# Minibinder mutations against a Paniceae reverse transcriptase zinc-binding domain-containing protein

The target was a reverse transcriptase zinc-binding domain-containing protein from Paniceae, possibly a single domain of it.

Target sequence: MKQIAGNISGAPTEEIAFHLFFSCTFSKSCWQAINIIRRDNLHFFQMMKRARQDFQHWFFMEVFIIATWHIWKQRNNLIFEGKRTTVGGWFSNFIDEARLQAHRIKEDKRQAFLSWADSVHLS

Starting binder sequence: DDLEEELDRLDDLFNRVDDDEEAARMRAFLRFLRFQARNRGDDPEDAREFVRAFSRLFRAKRARQQ

Here is the predicted structure of the unmutated complex.
Amino acid sequence: MKQIAGNISGAPTEEIAFHLFFSCTFSKSCWQAINIIRRDNLHFFQMMKRARQDFQHWFFMEVFIIATWHIWKQRNNLIFEGKRTTVGGWFSNFIDEARLQAHRIKEDKRQAFLSWADSVHLS
Amino acid sequence: DDLEEELDRLDDLFNRVDDDEEAARMRAFLRFLRFQARNRGDDPEDAREFVRAFSRLFRAKRARQQ
Repeated sequence: MKQIAGNISGAPTEEIAFHLFFSCTFSKSCWQAINIIRRDNLHFFQMMKRARQDFQHWFFMEVFIIATWHIWKQRNNLIFEGKRTTVGGWFSNFIDEARLQAHRIKEDKRQAFLSWADSVHLS
Repeated sequence: DDLEEELDRLDDLFNRVDDDEEAARMRAFLRFLRFQARNRGDDPEDAREFVRAFSRLFRAKRARQQ
């Protein structure tokens, strides 16, 4: 069962979730808050590839992974529990996770990542 | 292939989550990743890189919760 056809009634749950999570105003605002341009009309991994080219920091993948996971979690909270999601709440979770993940980065590179994290602000 | 192996490893990691609700959401995320990689994937290297990085993130989160 490696693939479920793109049918609206069954397998589309994951496809519909993608559109809701990564095409909606909430997720675009989340990406914008950390200076990642989410381009419409690109599939997830294509969007990642383009965003990496635009971002131009070696720690792109760390940033992208943390952001993606927390967008997914916030949208699941809305869908399954009816909990309101905000870009501010997402940003707080993102920054907390980014600072924790910085401990896995080599000391000589860690400061560039932490400096970037300190420089992003929710406007 | 190598991407499917990485996805299987991530699946094994998610199967060890105790919270039924959290495990279900993680498995849904894994199904999303498999769908994107197979149906809309261009270069499997992008997907493989993402899955590896995500596995590292999740393992680090579990280690800190000890």

All structures here are computed models, and every binding outcome is a prediction drawn from them rather than a measurement.

## 1. Q36E

Q36, in the binder's second helix, hydrogen-bonded to the backbone of target F44 and lay against target F44 and F45. Changing it to glutamate was predicted to strengthen binding, and this design became the current lead. E36 kept those contacts, and binder R40 gained a hydrogen bond to target H43. Glutamate has nearly the shape of glutamine, and its charged tip may accept a backbone hydrogen bond more strongly.

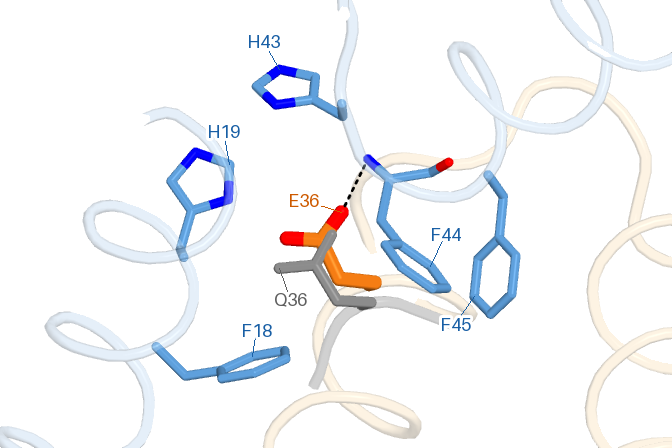
Q36E beside target H43, F44 and F45, with the old side chain in gray, the new one in orange and target residues in blue. Here and below, any dashes link polar atoms that lie close in one sampled model; the discussion ignores those that don't recur across predictions.

## 2. M26Q

Binder M26, also in helix 2, rested on target W69 and W72. With glutamine there, computed binding went down relative to the current lead. Q26 reached only W69, probably because a polar amide covers tryptophan rings less well than a greasy methionine does.

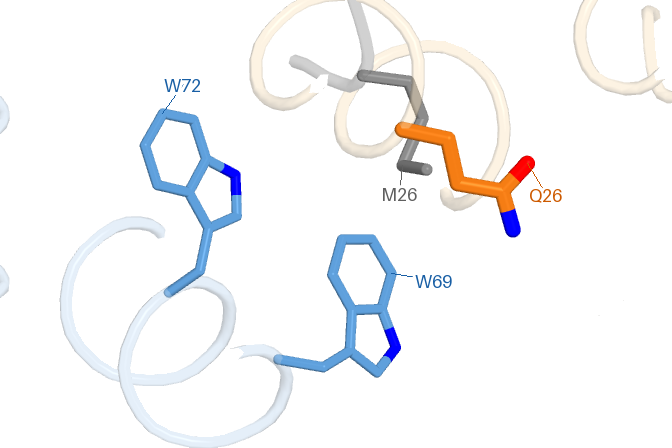
M26Q with target W69 and W72.

## 3. A37R

A37 in binder helix 2 only grazed target F45. The arginine version was inferior by the score. R37 made no closer contact, and binder D42 lost its hydrogen bond to target Q46. The long side chain may have disturbed the neighboring binder loop while adding nothing useful.

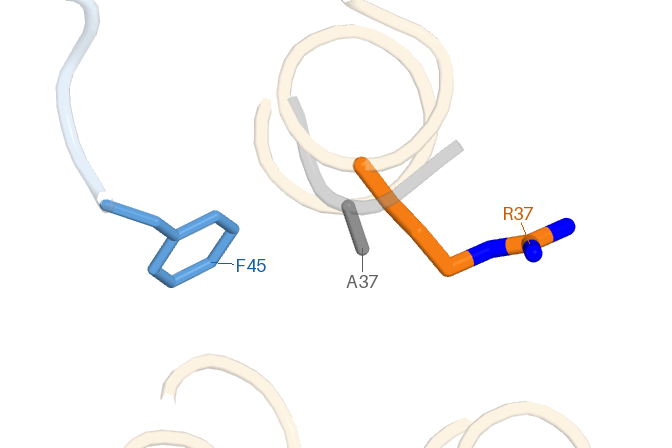
A37R next to target F45.

## 4. F32V

Binder F32 sat against target F18 and F44 from the middle of helix 2. Valine was predicted to be tolerated, without displacing the current lead. V32 touched target E14, A17, F18 and W72, while binder L33 picked up F18. This repacking may have made up for the missing ring.

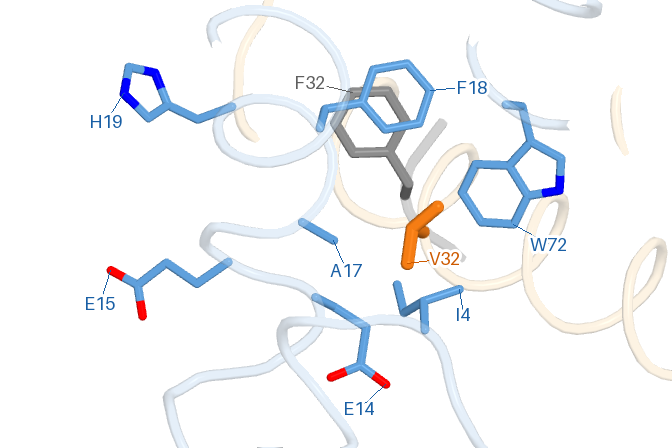
F32V among target E14, A17, F18 and W72.

## 5. A28G

One turn earlier, binder A28 contacted target E14. Removing its methyl group was predicted to be harmless. G28 merely skimmed target E14 and W72, which suggests that the alanine had contributed little.

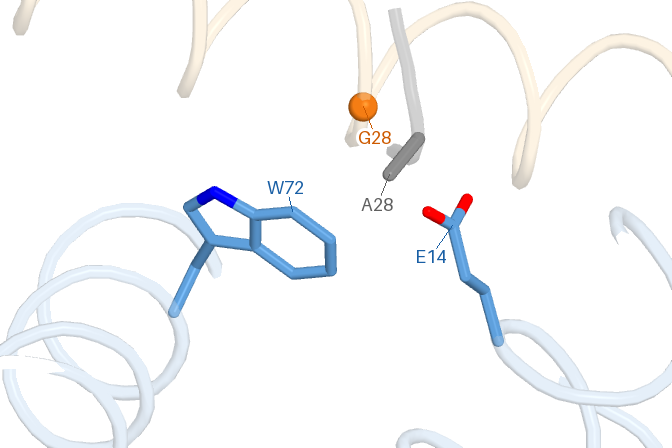
A28G near target E14 and W72.

## 6. R56K

In the binder's third helix, R56 lay close to the similarly charged target R104. Swapping it for lysine left computed binding about level. K56 had no lasting contact with the target, but it kept a positive charge in the area, so the electrostatics probably changed little.

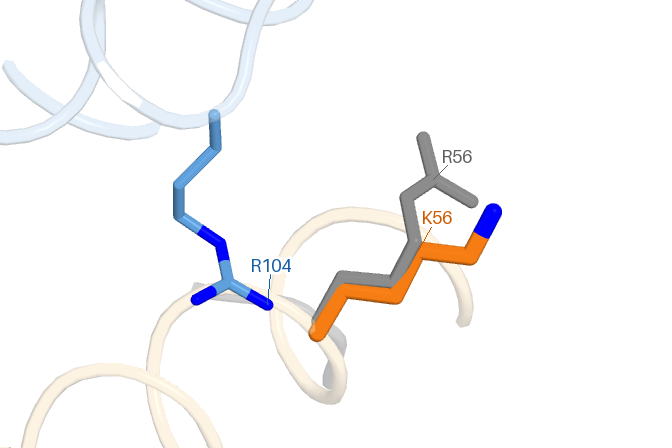
R56K and target R104.

## 7. F58M

Binder F58, in helix 3, leaned on target W69. The methionine design scored on a par with the current lead. M58 met the same tryptophan, so a flexible hydrophobic side chain apparently served as well as a ring.

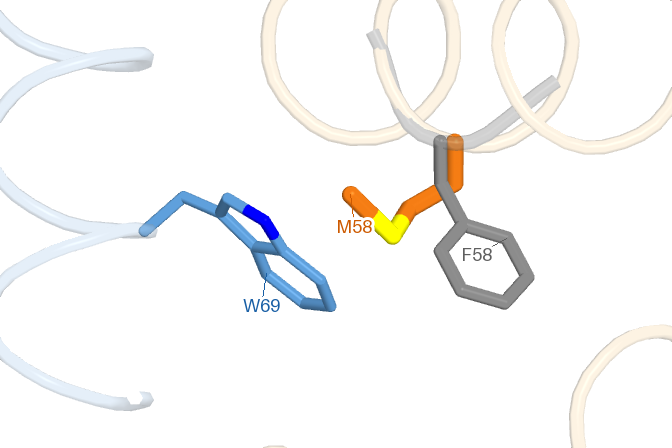
F58M beside target W69.

## 8. A37L

Leucine replaced binder A37, which had only brushed target F45. The mutation was predicted to be severely damaging. L37 did press against F45, but binder R40 lost its hydrogen bond to target H43, and binder F50 lost touch with target T68. Since both arginine and leucine did worse than alanine, the likely explanation is a lack of room.

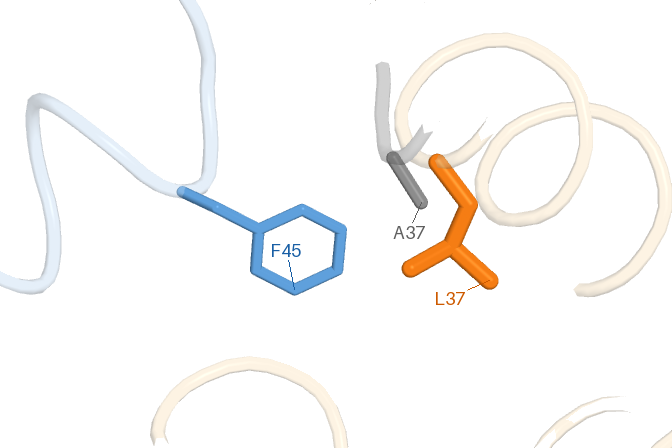
A37L next to target F45.

## 9. K61R

Near the end of binder helix 3, K61 formed a salt bridge with target E97, touched target W69 and sat near the positive target K73. Arginine made no real difference to computed binding. R61 gave up W69 but kept the salt bridge, which either basic residue seemed able to supply.

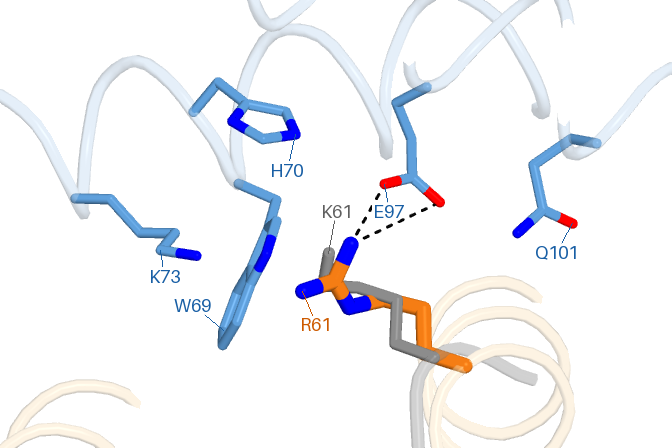
K61R with target W69, K73 and E97.

## 10. E21I

Binder E21, early in helix 2, had no consistent target contact in the current lead. Isoleucine was predicted to be harmless. I21 found no partner either, as expected for a position outside the main contact area.

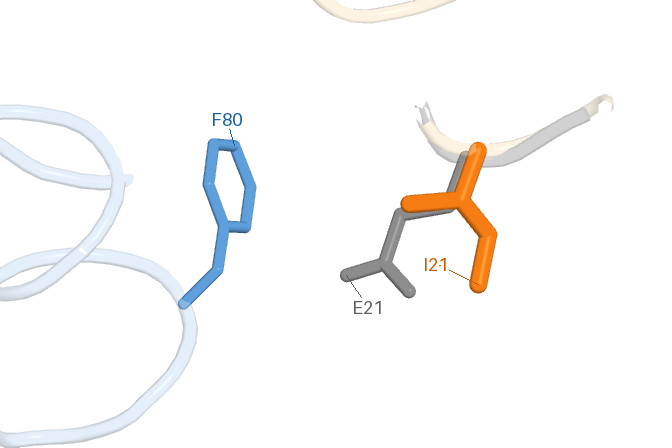
E21I and target F80.

## 11. R25F

R25 in binder helix 2 lay along target N76 and F80 and made a salt bridge with target E81. With phenylalanine in its place, predicted binding was essentially unchanged. The binder moved, however, bringing F25 against target F18, T68, W69 and W72 and breaking the bond from binder E36 to the target F44 backbone. New aromatic packing may have offset the lost polar contacts.

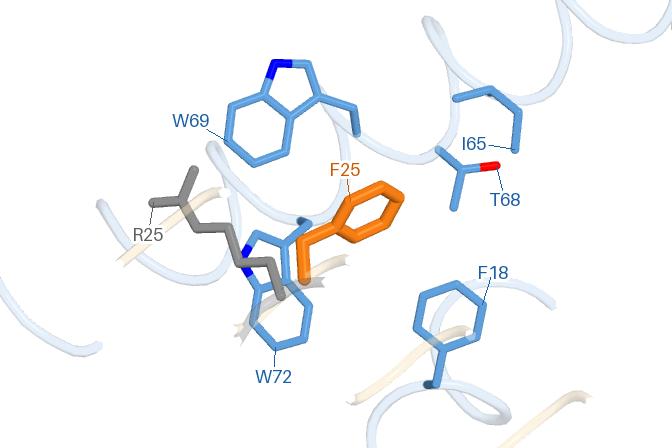
R25F with target F18, T68, W69 and W72, with the old binder laid onto the new pose.

## 12. F29V

From helix 2, binder F29 reached target F18, T68 and W72. Shrinking it to valine was predicted to be tolerated. V29 retained only W72, and the contacts do not explain why giving up the others cost so little.

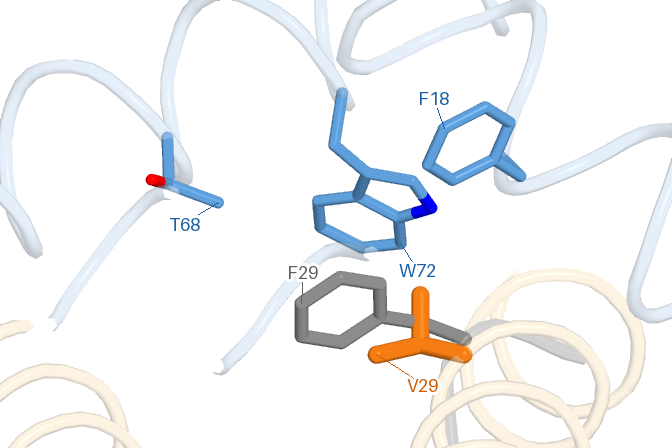
F29V among target F18, T68 and W72.

## 13. L33Y

Binder L33, in helix 2, made only glancing contact with target F44 and F45. Tyrosine was predicted to weaken binding. Y33 met both rings more fully, but the hydrogen bond from binder R40 to target H43 disappeared. The larger, polar-tipped side chain may have crowded this hydrophobic patch.

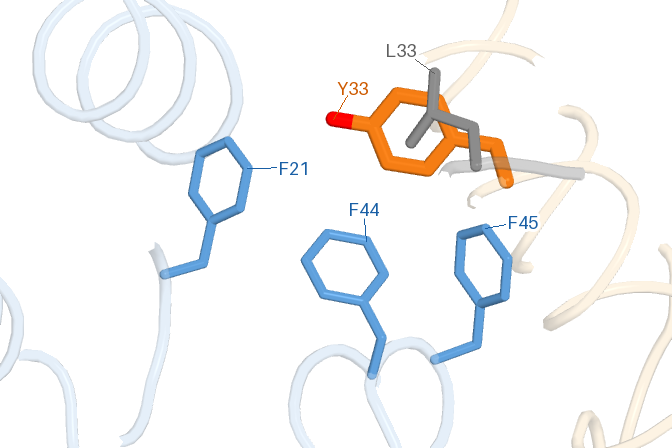
L33Y with target F21, F44 and F45.

## 14. F50Q

F50 in binder helix 3 was nestled among target F44, F45, M48, F64, I65 and T68. Computed binding fell steeply when it became glutamine. The binder could no longer be placed reliably, so no new contacts could be assigned. The ring probably served as a central anchor in a nonpolar pocket that an amide could not fill.

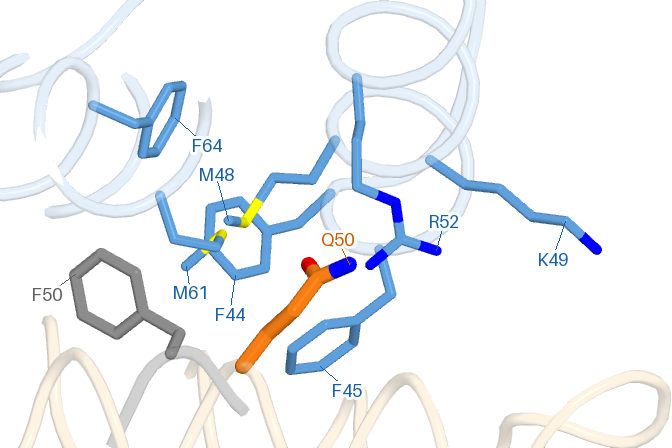
F50Q with target F44, F45, M48 and F64.

## 15. A28F

Binder A28, whose contact was target E14, was enlarged to phenylalanine. The design was neither superior nor inferior by the score. F28 extended to target I8, F21 and W72. With glycine and phenylalanine both tolerated, this position appeared to have spare room and little influence.

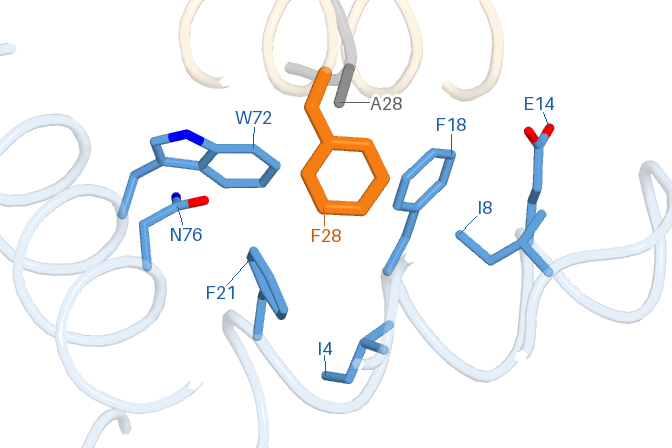
A28F among target I8, E14, F21 and W72.

## 16. A53E

Binder A53, in helix 3, fitted against target M61 and I65. Glutamate was predicted to be harmful. E53 touched only M61, and the binder shifted, taking its R25 away from target N76 and F80. A larger, charged group was probably a poor match for this close nonpolar contact.

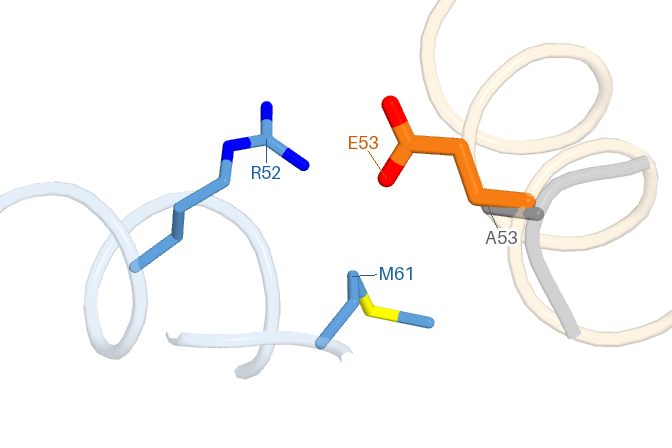
A53E with target R52 and M61, with the old binder laid onto the new pose.

## 17. E36G

Glycine replaced binder E36, which bonded to the target F44 backbone and lay against target F44 and F45. This was predicted to weaken binding greatly, and the model gave no trustworthy arrangement of the complex. Glycine offers neither the side-chain hydrogen bond nor the packing, and it may also have loosened the helix.

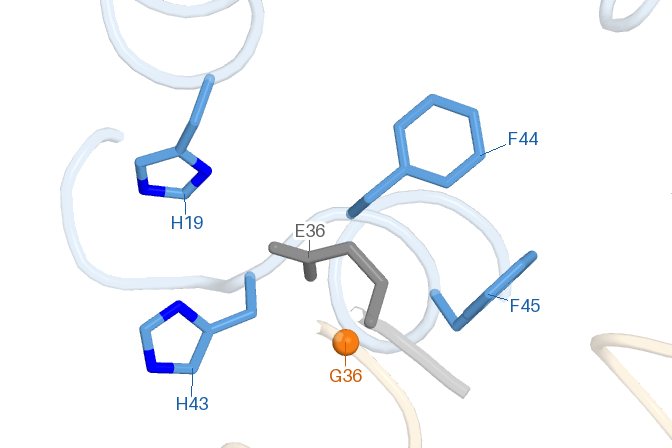
E36G with target H19, H43, F44 and F45, with the variant laid onto the earlier design's pose.

## 18. E36Y

The same binder glutamate, with its backbone bond to target F44 and its packing on F44 and F45, was changed to tyrosine. Computed binding dropped sharply. In a shifted pose, Y36 contacted target F18, F44 and F45 but made no such bond. Taken with the other variants here, this suggested a need for a hydrogen-bond acceptor of about glutamate's length, which bulk could not replace.

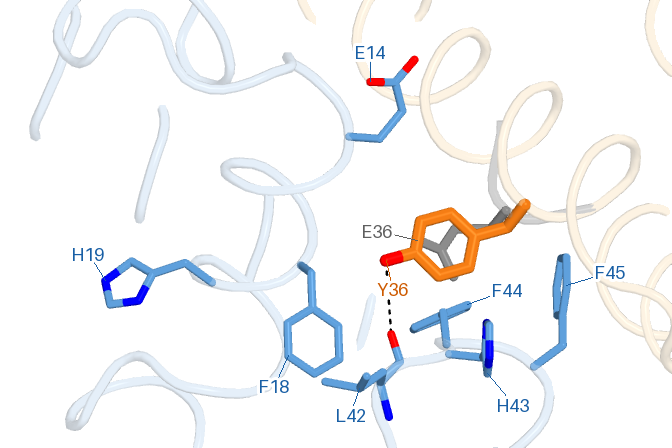
E36Y among target F18, H43, F44 and F45.

## 19. R56D

Binder R56, the helix 3 arginine near the positive target R104, became aspartate. The mutation was predicted to be advantageous, and the design took over as the current lead. D56 had only fleeting contact with R104 and formed no salt bridge. Because lysine had not helped, the gain probably came from turning a repulsive charge into a mildly attractive one.

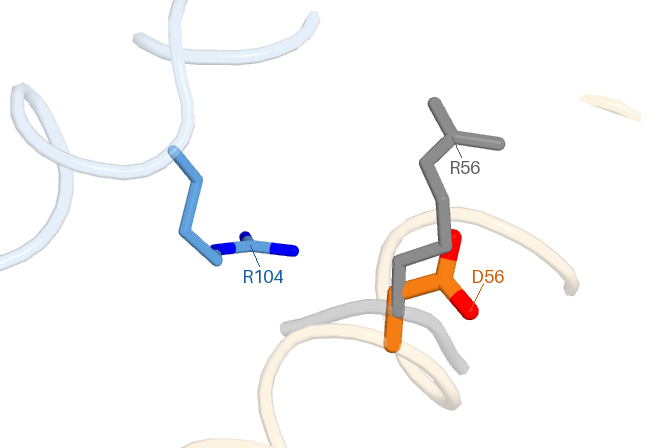
R56D and target R104.

## The best design

The best design carried Q36E/R56D and no other mutations. Its predicted binding was far stronger than that of the starting binder, and its interface was modeled with confidence.

Final binder sequence: DDLEEELDRLDDLFNRVDDDEEAARMRAFLRFLRFEARNRGDDPEDAREFVRAFSDLFRAKRARQQ

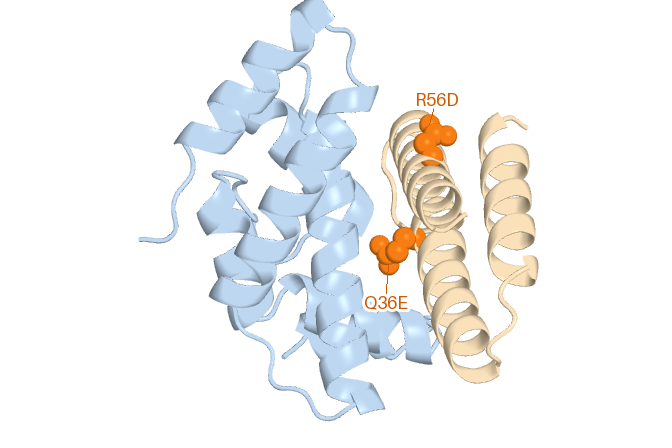
The final complex, with the target in pale blue, the binder in pale orange and the side chains that differ from the start as orange spheres.

## What the predictions favored

The predictions pointed to two key binder positions around target F44 and F45. Position 50 favored phenylalanine over a polar residue in the pocket that also included target M48, F64 and I65. Position 36 favored a mid-length acceptor for the target F44 backbone, with glutamate ahead of glutamine and both well ahead of glycine or tyrosine.

Around these anchors, the models preferred alanine at binder positions 37 and 53 and leucine over tyrosine at 33. Farther out, they favored a hydrophobic residue at binder position 26, against target W69 and W72, and a negative charge at 56, facing target R104. Either lysine or arginine at binder position 61 paired with target E97. Binder positions 21, 25, 28, 29, 32 and 58 accepted the single mutations tried, though none brought a predicted gain.

The changes to avoid were added bulk beside target F45, polar or charged groups at binder positions 26, 50 and 53, and glycine or a bulky ring at 36. Extra contact alone was a poor guide, since A37L and L33Y both packed more closely on the target and both lowered computed binding.